# Fitting a nanobody to Alba, swap by swap

The surface this nanobody covers is mostly helical: a patch of methionine, leucine, valine, proline and tyrosine, with charged side chains around its rim. It belongs to the DNA/RNA-binding protein Alba from an unclassified member of the Methanomassiliicoccales.

Target sequence: MFEGNVMFVGKKPIMSYVLTAVPKLEELGGLTVRARGMSISKAVDIALILQDRYVKECHIDAIDIRTEVLDGENGEKVKVSSIEIRLSSPVTTAK

Starting nanobody: EVQLVESGGGVVQPGGSLRLSCVASRIIKRIKLAAWYRQTPGNQRDWLATIDDDGNTAYADSVKGRFTVSRDNAKNTVYLQMNSLRPEDTALYYCRDIGSGYWGQGTLVTVSS

Modelled complex:
């Protein structure tokens, strides 16, 4: 699931995210992988698989972690850990 | 020299089906990571589907459930099966070998009543 160049990691298999991310990274030159809670490890795996296997020249430019406050089912506030991993492709004079 | 050749485009009525093929030349020994795109005049190419060497796939939401990407490694060929076609699917369809960066020349699909 994308908003602009941000990919939100959910319950789909890791390879589904990887395969969606490759054309986006190529198209936009950059991509942010975002995840919360139990999906954080998956976001790290996605970024590393992209770099190691599919887009070997991409860089992990930044990794930001933080606590987010979300609304629970009963209106209570719930704190979750989140990560944003910013990827970029090396600059190529595209033709 | 053409490195990828798309075929299978044509004119079809809404609700119909088409199967596109993308055949790599011998210069591309094996398509490792392939994607299908489409383009309408005046717009950027839209990503549709990706398939890797192991047969894992991903689809854009606009085509999920209607389009299926597949491959035949013995023929160095990738396919796009398009079902339940709609007028908005009218476009020039391209395949790309992401590893090499080569594009095909495109095959035109027209969906009209």
């Amino acid at each position: 699931m994308f908003e602009g160049n941000v990919m939100f990691v959910g319950k789909k298999p890791i390879m589904s995210y990887v395969l969606t991310a490759v054309p986006k990274l190529e198209e936009l030159g950059g991509l942010t992988v975002r995840a919360r809670g139990m999906s954080i490890s998956k976001a790290v795996d996605i970024a590393l698989i992209l770099q190691d296997r599919y887009v070997k020249e991409c860089h992990i430019d930044a990794i930001d972690i933080r606590t987010e406050v979300l609304d629970g089912e009963n209106g209570e506030k719930v704190k979750v850990s989140s990560i944003e991993i910013r990827l970029s492709s090396p600059v190529t004079t595209a033709k | 020299e053409v490195q990828l050749v798309e075929s299978g485009g044509g004119v079809v009525q809404p609700g119909g089906s088409l199967r596109l093929s993308c055949v790599a030349s011998r210069i591309i020994k094996r398509i490792k990571l392939a994607a299908w795109y489409r383009q309408t005049p005046g717009n950027q190419r839209d990503w549709l589907a990706t398939i890797d060497d192991d047969g894992n796939t991903a689809y854009a939401d606009s085509v999920k459930g209607r389009f299926t990407v597949s491959r035949d490694n013995a023929k160095n060929t990738v396919y796009l099966q398009m079902n339940s076609l709609r007028p908005e699917d009218t476009a020039l369809y391209y395949c790309r070998d992401i590893g090499s960066g080569y594009w095909g020349q495109g095959t035109l699909v027209t969906v009209s009543s």

Residues are numbered sequentially along each chain, without an antibody numbering scheme. All structures and outcomes here are computed, so each verdict reflects a modelled interface and no laboratory measurement. Each candidate is built on the running best and compared with it.

1. R96→L, in the binder's CDR3, is predicted to impair binding. The arginine forms a salt bridge with the target's E26, which leucine cannot do, and the modelled complex becomes uncertain. The lost charge pair is the likely cause.

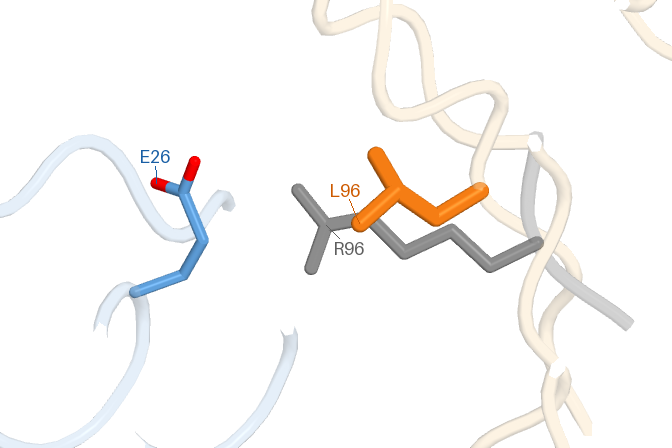
R96→L beside target E26, with the old side chain in gray, the new one in orange and target residues in blue. The close-ups each come from a single predicted structure, whose polar contacts are dashed; some don't hold up in repeat predictions, and the text doesn't count them.

2. A58→V in CDR2 has a strongly negative predicted effect. Alanine rests against the target's L19, while the valine version cannot be placed reliably. There may simply be no room for a branched side chain here.

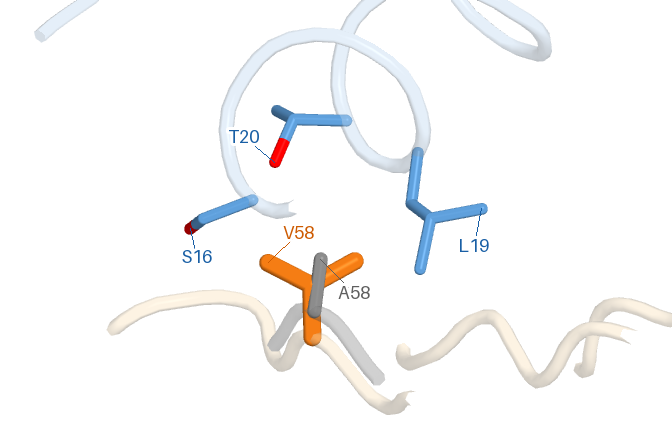
A58→V with target S16, L19 and T20.

3. D54→Y in CDR2 is predicted to be harmless but no help, so the aspartate stays. Its salt bridge with the target's R53 gives way to a tyrosine that lies against R53 and hydrogen bonds to it, while binder D52 loses contact with target L19. The exchanges seem to balance.

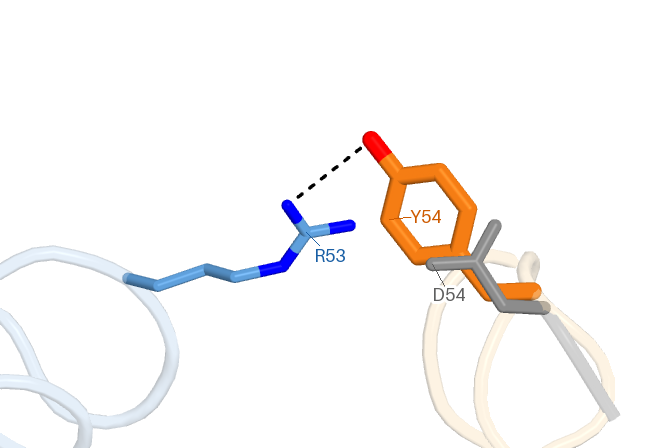
D54→Y next to target R53.

4. L33→I in CDR1 is expected to leave affinity about the same. Leucine touches the target's V22 and Y54, whereas isoleucine keeps only Y54, and the bridge from binder D54 to target R53 also disappears. The contacts do not explain why these losses cost so little. The starting design remains the running best.

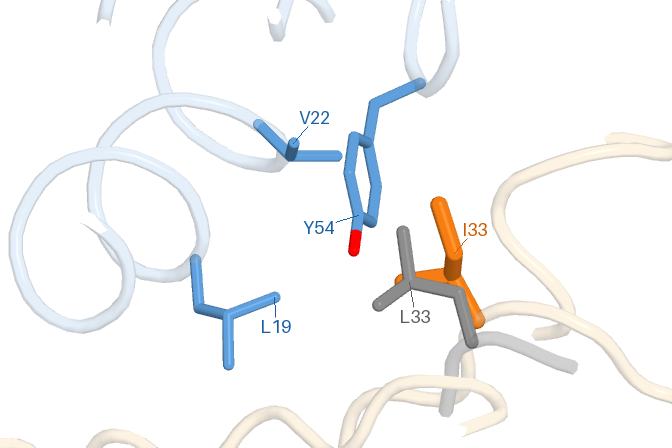
L33→I among target L19, V22 and Y54.

5. With N56→V in CDR2, the candidate is predicted to bind worse. Asparagine sits against the target's M15. Valine might seem a natural partner for methionine, but it yields no dependable model of the complex, so the reason is unclear.

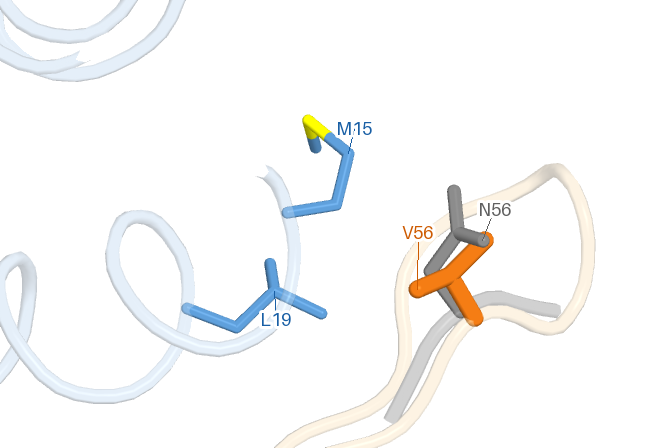
N56→V near target M15 and L19.

6. G99→M in CDR3 is predicted to improve binding. Glycine makes no lasting contact, while methionine reaches the target's Y54. A flexible, nonpolar side chain suits an aromatic ring and probably buries more of it. This becomes the running best.

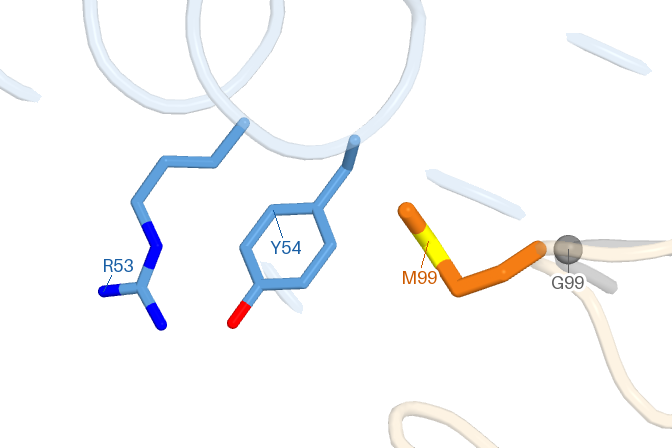
G99→M with target R53 and Y54.

7. R96→E is expected to reduce affinity sharply. The salt bridge partner of the target's E26 becomes another acid, and the binder's placement turns uncertain. Repulsion between like charges probably adds to the cost of losing the bridge.

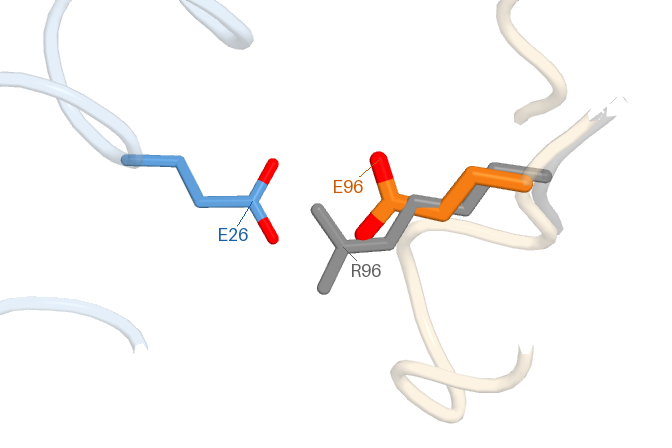
R96→E beside target E26.

8. For N56→Y, the predicted effect is negative. Tyrosine lies against the target's M15 just as asparagine does, so the contacts do not account for the drop. Neither replacement matches the small polar amide, which stays.

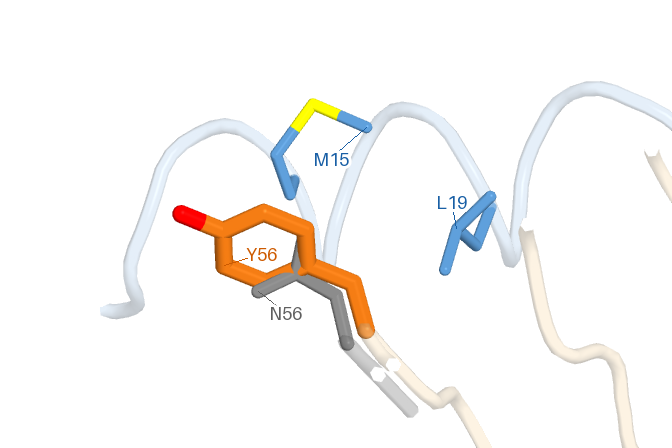
N56→Y near target M15 and L19.

9. D52→L in CDR2 is predicted to be very harmful. Aspartate rests on the target's L19, and with leucine the prediction settles on no trustworthy arrangement. The two are similar in size, which suggests that the polar tip matters.

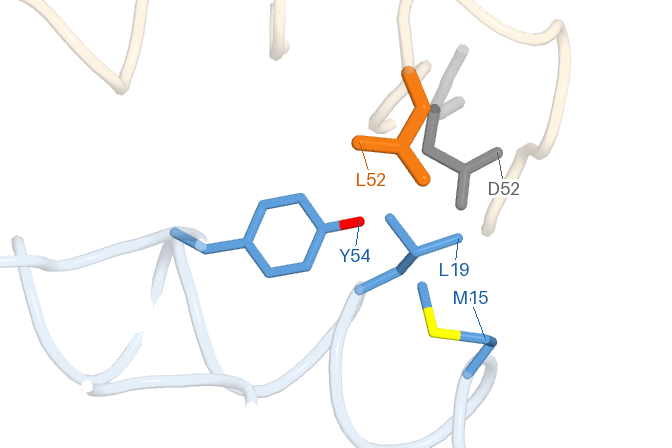
D52→L with target M15, L19 and Y54.

10. T50→S in CDR2 and G101→K in CDR3 are together predicted to improve binding. Threonine touches the target's L19 and hydrogen bonds to its backbone, while serine only grazes that residue, and binder L33 now reaches it. At 101, where glycine has no stable partner, lysine forms a salt bridge with the target's E57. This candidate alone cannot divide the credit, and both swaps enter the running best.

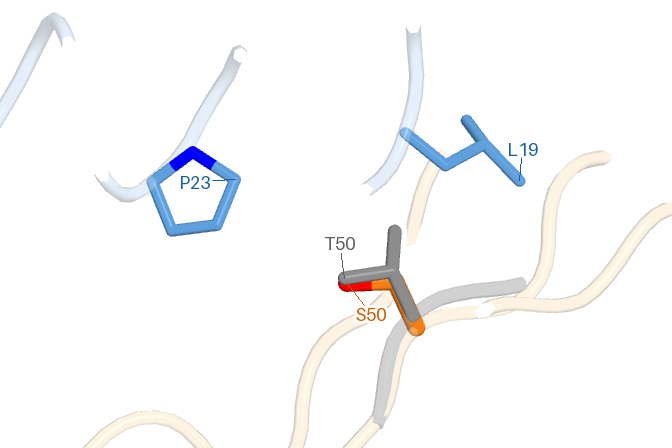
T50→S with target L19 and P23.

11. After S50→G, the nanobody is predicted to bind far worse. Both residues merely brush the target's L19, so the contacts offer no explanation. Glycine may loosen the binder's backbone or leave a cavity that serine and threonine fill.

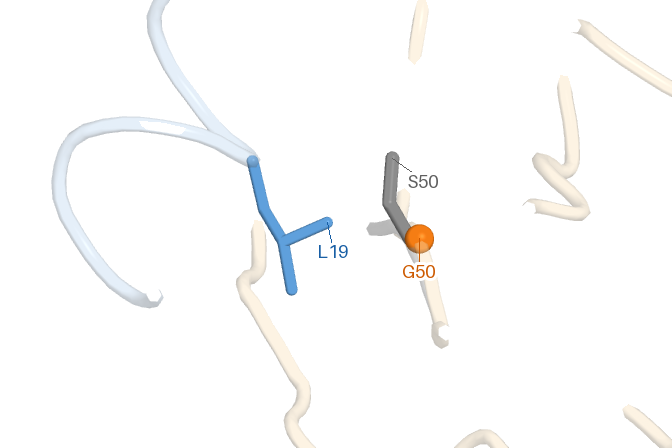
S50→G next to target L19.

12. Combining D52→G with R96→F is expected to reduce affinity greatly. Aspartate by now only skims the target's M15, L19 and Y54, and glycine keeps just a faint touch on L19. Phenylalanine hardly meets target E26, and the salt bridge is gone. New contacts from binder S50, D54 and A58 to target L19, M15 and T20, respectively, do not compensate. Either swap, or both, could be responsible.

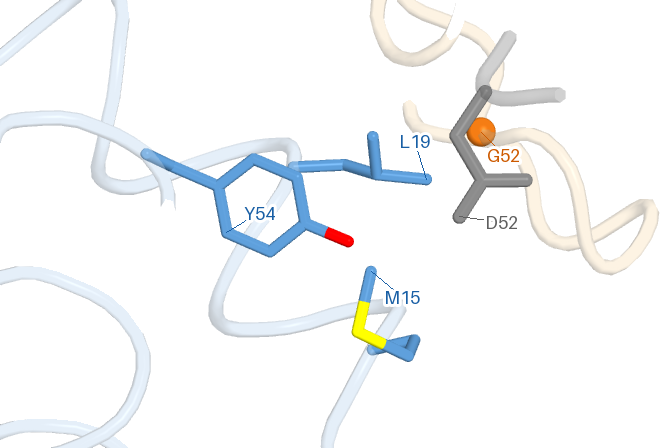
D52→G with target M15, L19 and Y54.

13. D52→L, tried on the current running best, is again predicted to impair binding severely. Leucine sits firmly against the target's L19 and Y54, which aspartate only skims, but binder N56 loses target M15. Closer nonpolar contact appears to be no substitute for a polar group here, and it may disturb the rest of the loop.

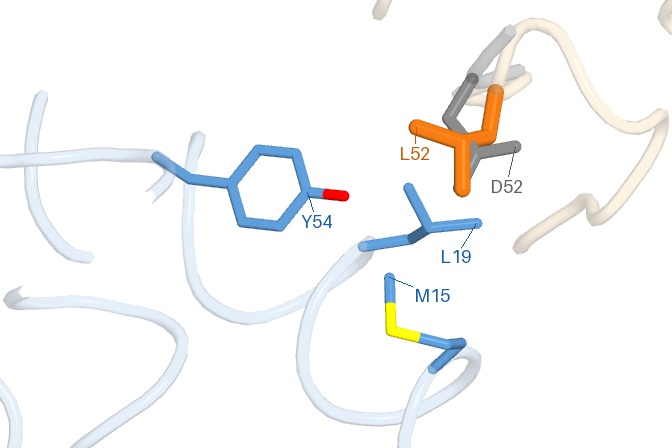
D52→L among target M15, L19 and Y54.

14. R96→T is predicted to be harmful. Threonine is short and neutral, and it trades the salt bridge with the target's E26 for no consistent contact. Binder I98 regains target V22, but that is not enough. Every replacement for this arginine removes the positive charge, and each such candidate falls behind.

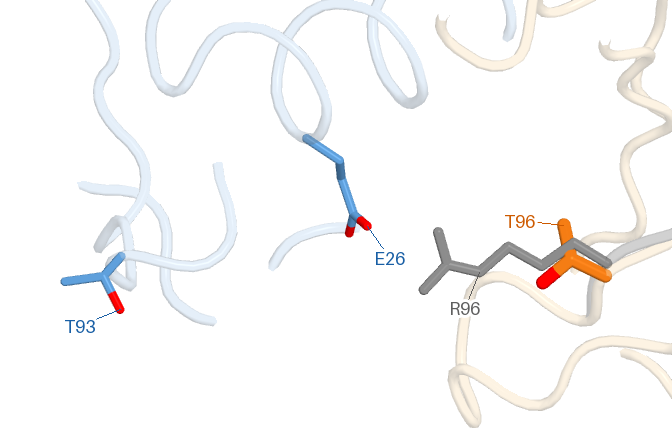
R96→T with target E26 and T93.

15. The predicted effect of K101→Q is negative. Lysine pairs with the target's E57, whereas uncharged glutamine finds no lasting partner. This isolates the lysine and suggests that its charge contributes to the gain in candidate 10. It stays in the running best.

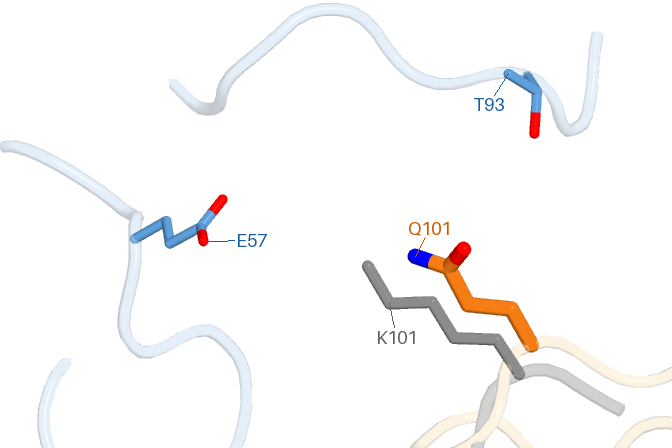
K101→Q with target E57 and T93.

16. D52→N is expected to enhance affinity. In place of aspartate's glancing contacts, asparagine makes a hydrogen bond to the target's Y54, and binder I98 settles against target V22. The amide keeps aspartate's size and polarity without its charge, which plausibly suits a polar partner in nonpolar surroundings. The swap is carried forward.

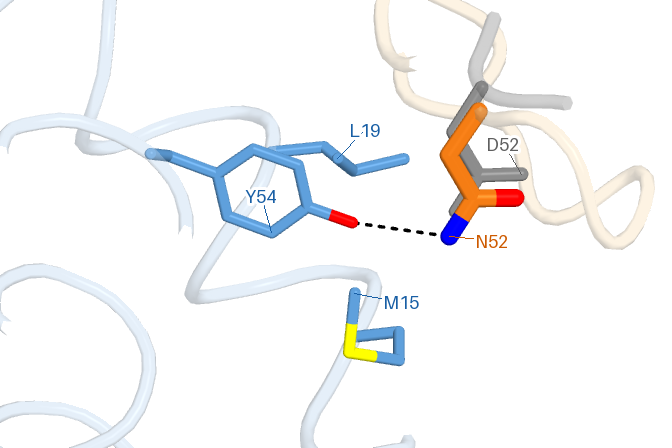
D52→N with target M15, L19 and Y54.

17. I98→M in CDR3 is predicted to be helpful. Isoleucine contacts the target's V22, while methionine lies against P23 instead, and binder N52 picks up target L19. The longer, unbranched chain may follow the helix surface more easily. This swap is kept too.

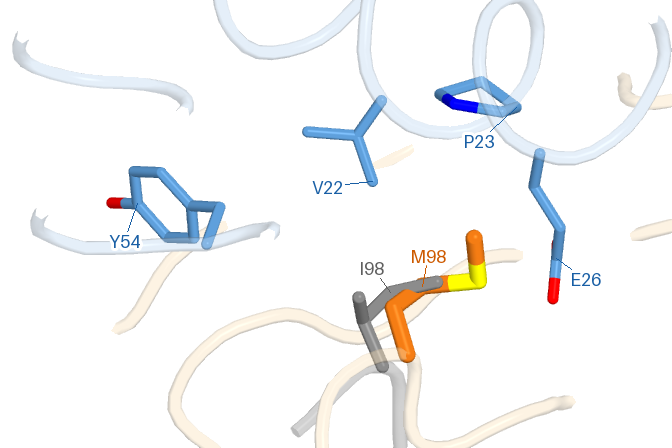
I98→M with target V22, P23, E26 and Y54.

The last candidate is the best overall. It carries T50→S, D52→N, I98→M, G99→M and G101→K, has a confidently modelled interface, and is predicted to bind far better than the starting nanobody.

Final nanobody: EVQLVESGGGVVQPGGSLRLSCVASRIIKRIKLAAWYRQTPGNQRDWLASINDDGNTAYADSVKGRFTVSRDNAKNTVYLQMNSLRPEDTALYYCRDMMSKYWGQGTLVTVSS

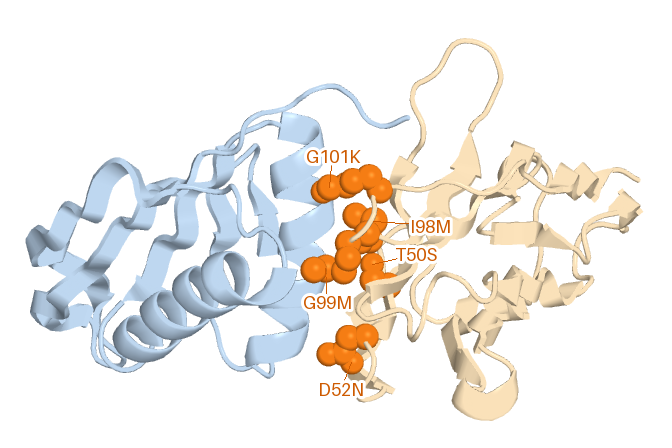
The whole final complex, with the target in pale blue, the binder in pale orange and the side chains that differ from the start as orange spheres.

So what does this target want? The predictions favor nonpolar cover for its central patch. Binder L33 spans target L19, V22 and Y54, framework W47 covers T20 and P23, and methionines at 98 and 99 lie on P23 and Y54. W47 is never varied, so its role rests on the modelled contacts alone.

At the target's acidic edge, the predictions favor long, positively charged side chains. In the final model, binder R96 pairs with E26, and K101 reaches both E26 and E57. Neutral residues at either position are expected to reduce affinity, and an acid at 96 especially so.

In CDR2, the preference is for small, mostly polar residues: asparagine at 52 to hydrogen bond with target Y54, asparagine at 56 against M15, alanine at 58 against L19, and serine or threonine at 50. Position 54 tolerates aspartate or tyrosine. The predictions argue against glycine at 50, leucine at 52, valine or tyrosine at 56 and valine at 58, even though the neighboring target surface is largely hydrophobic.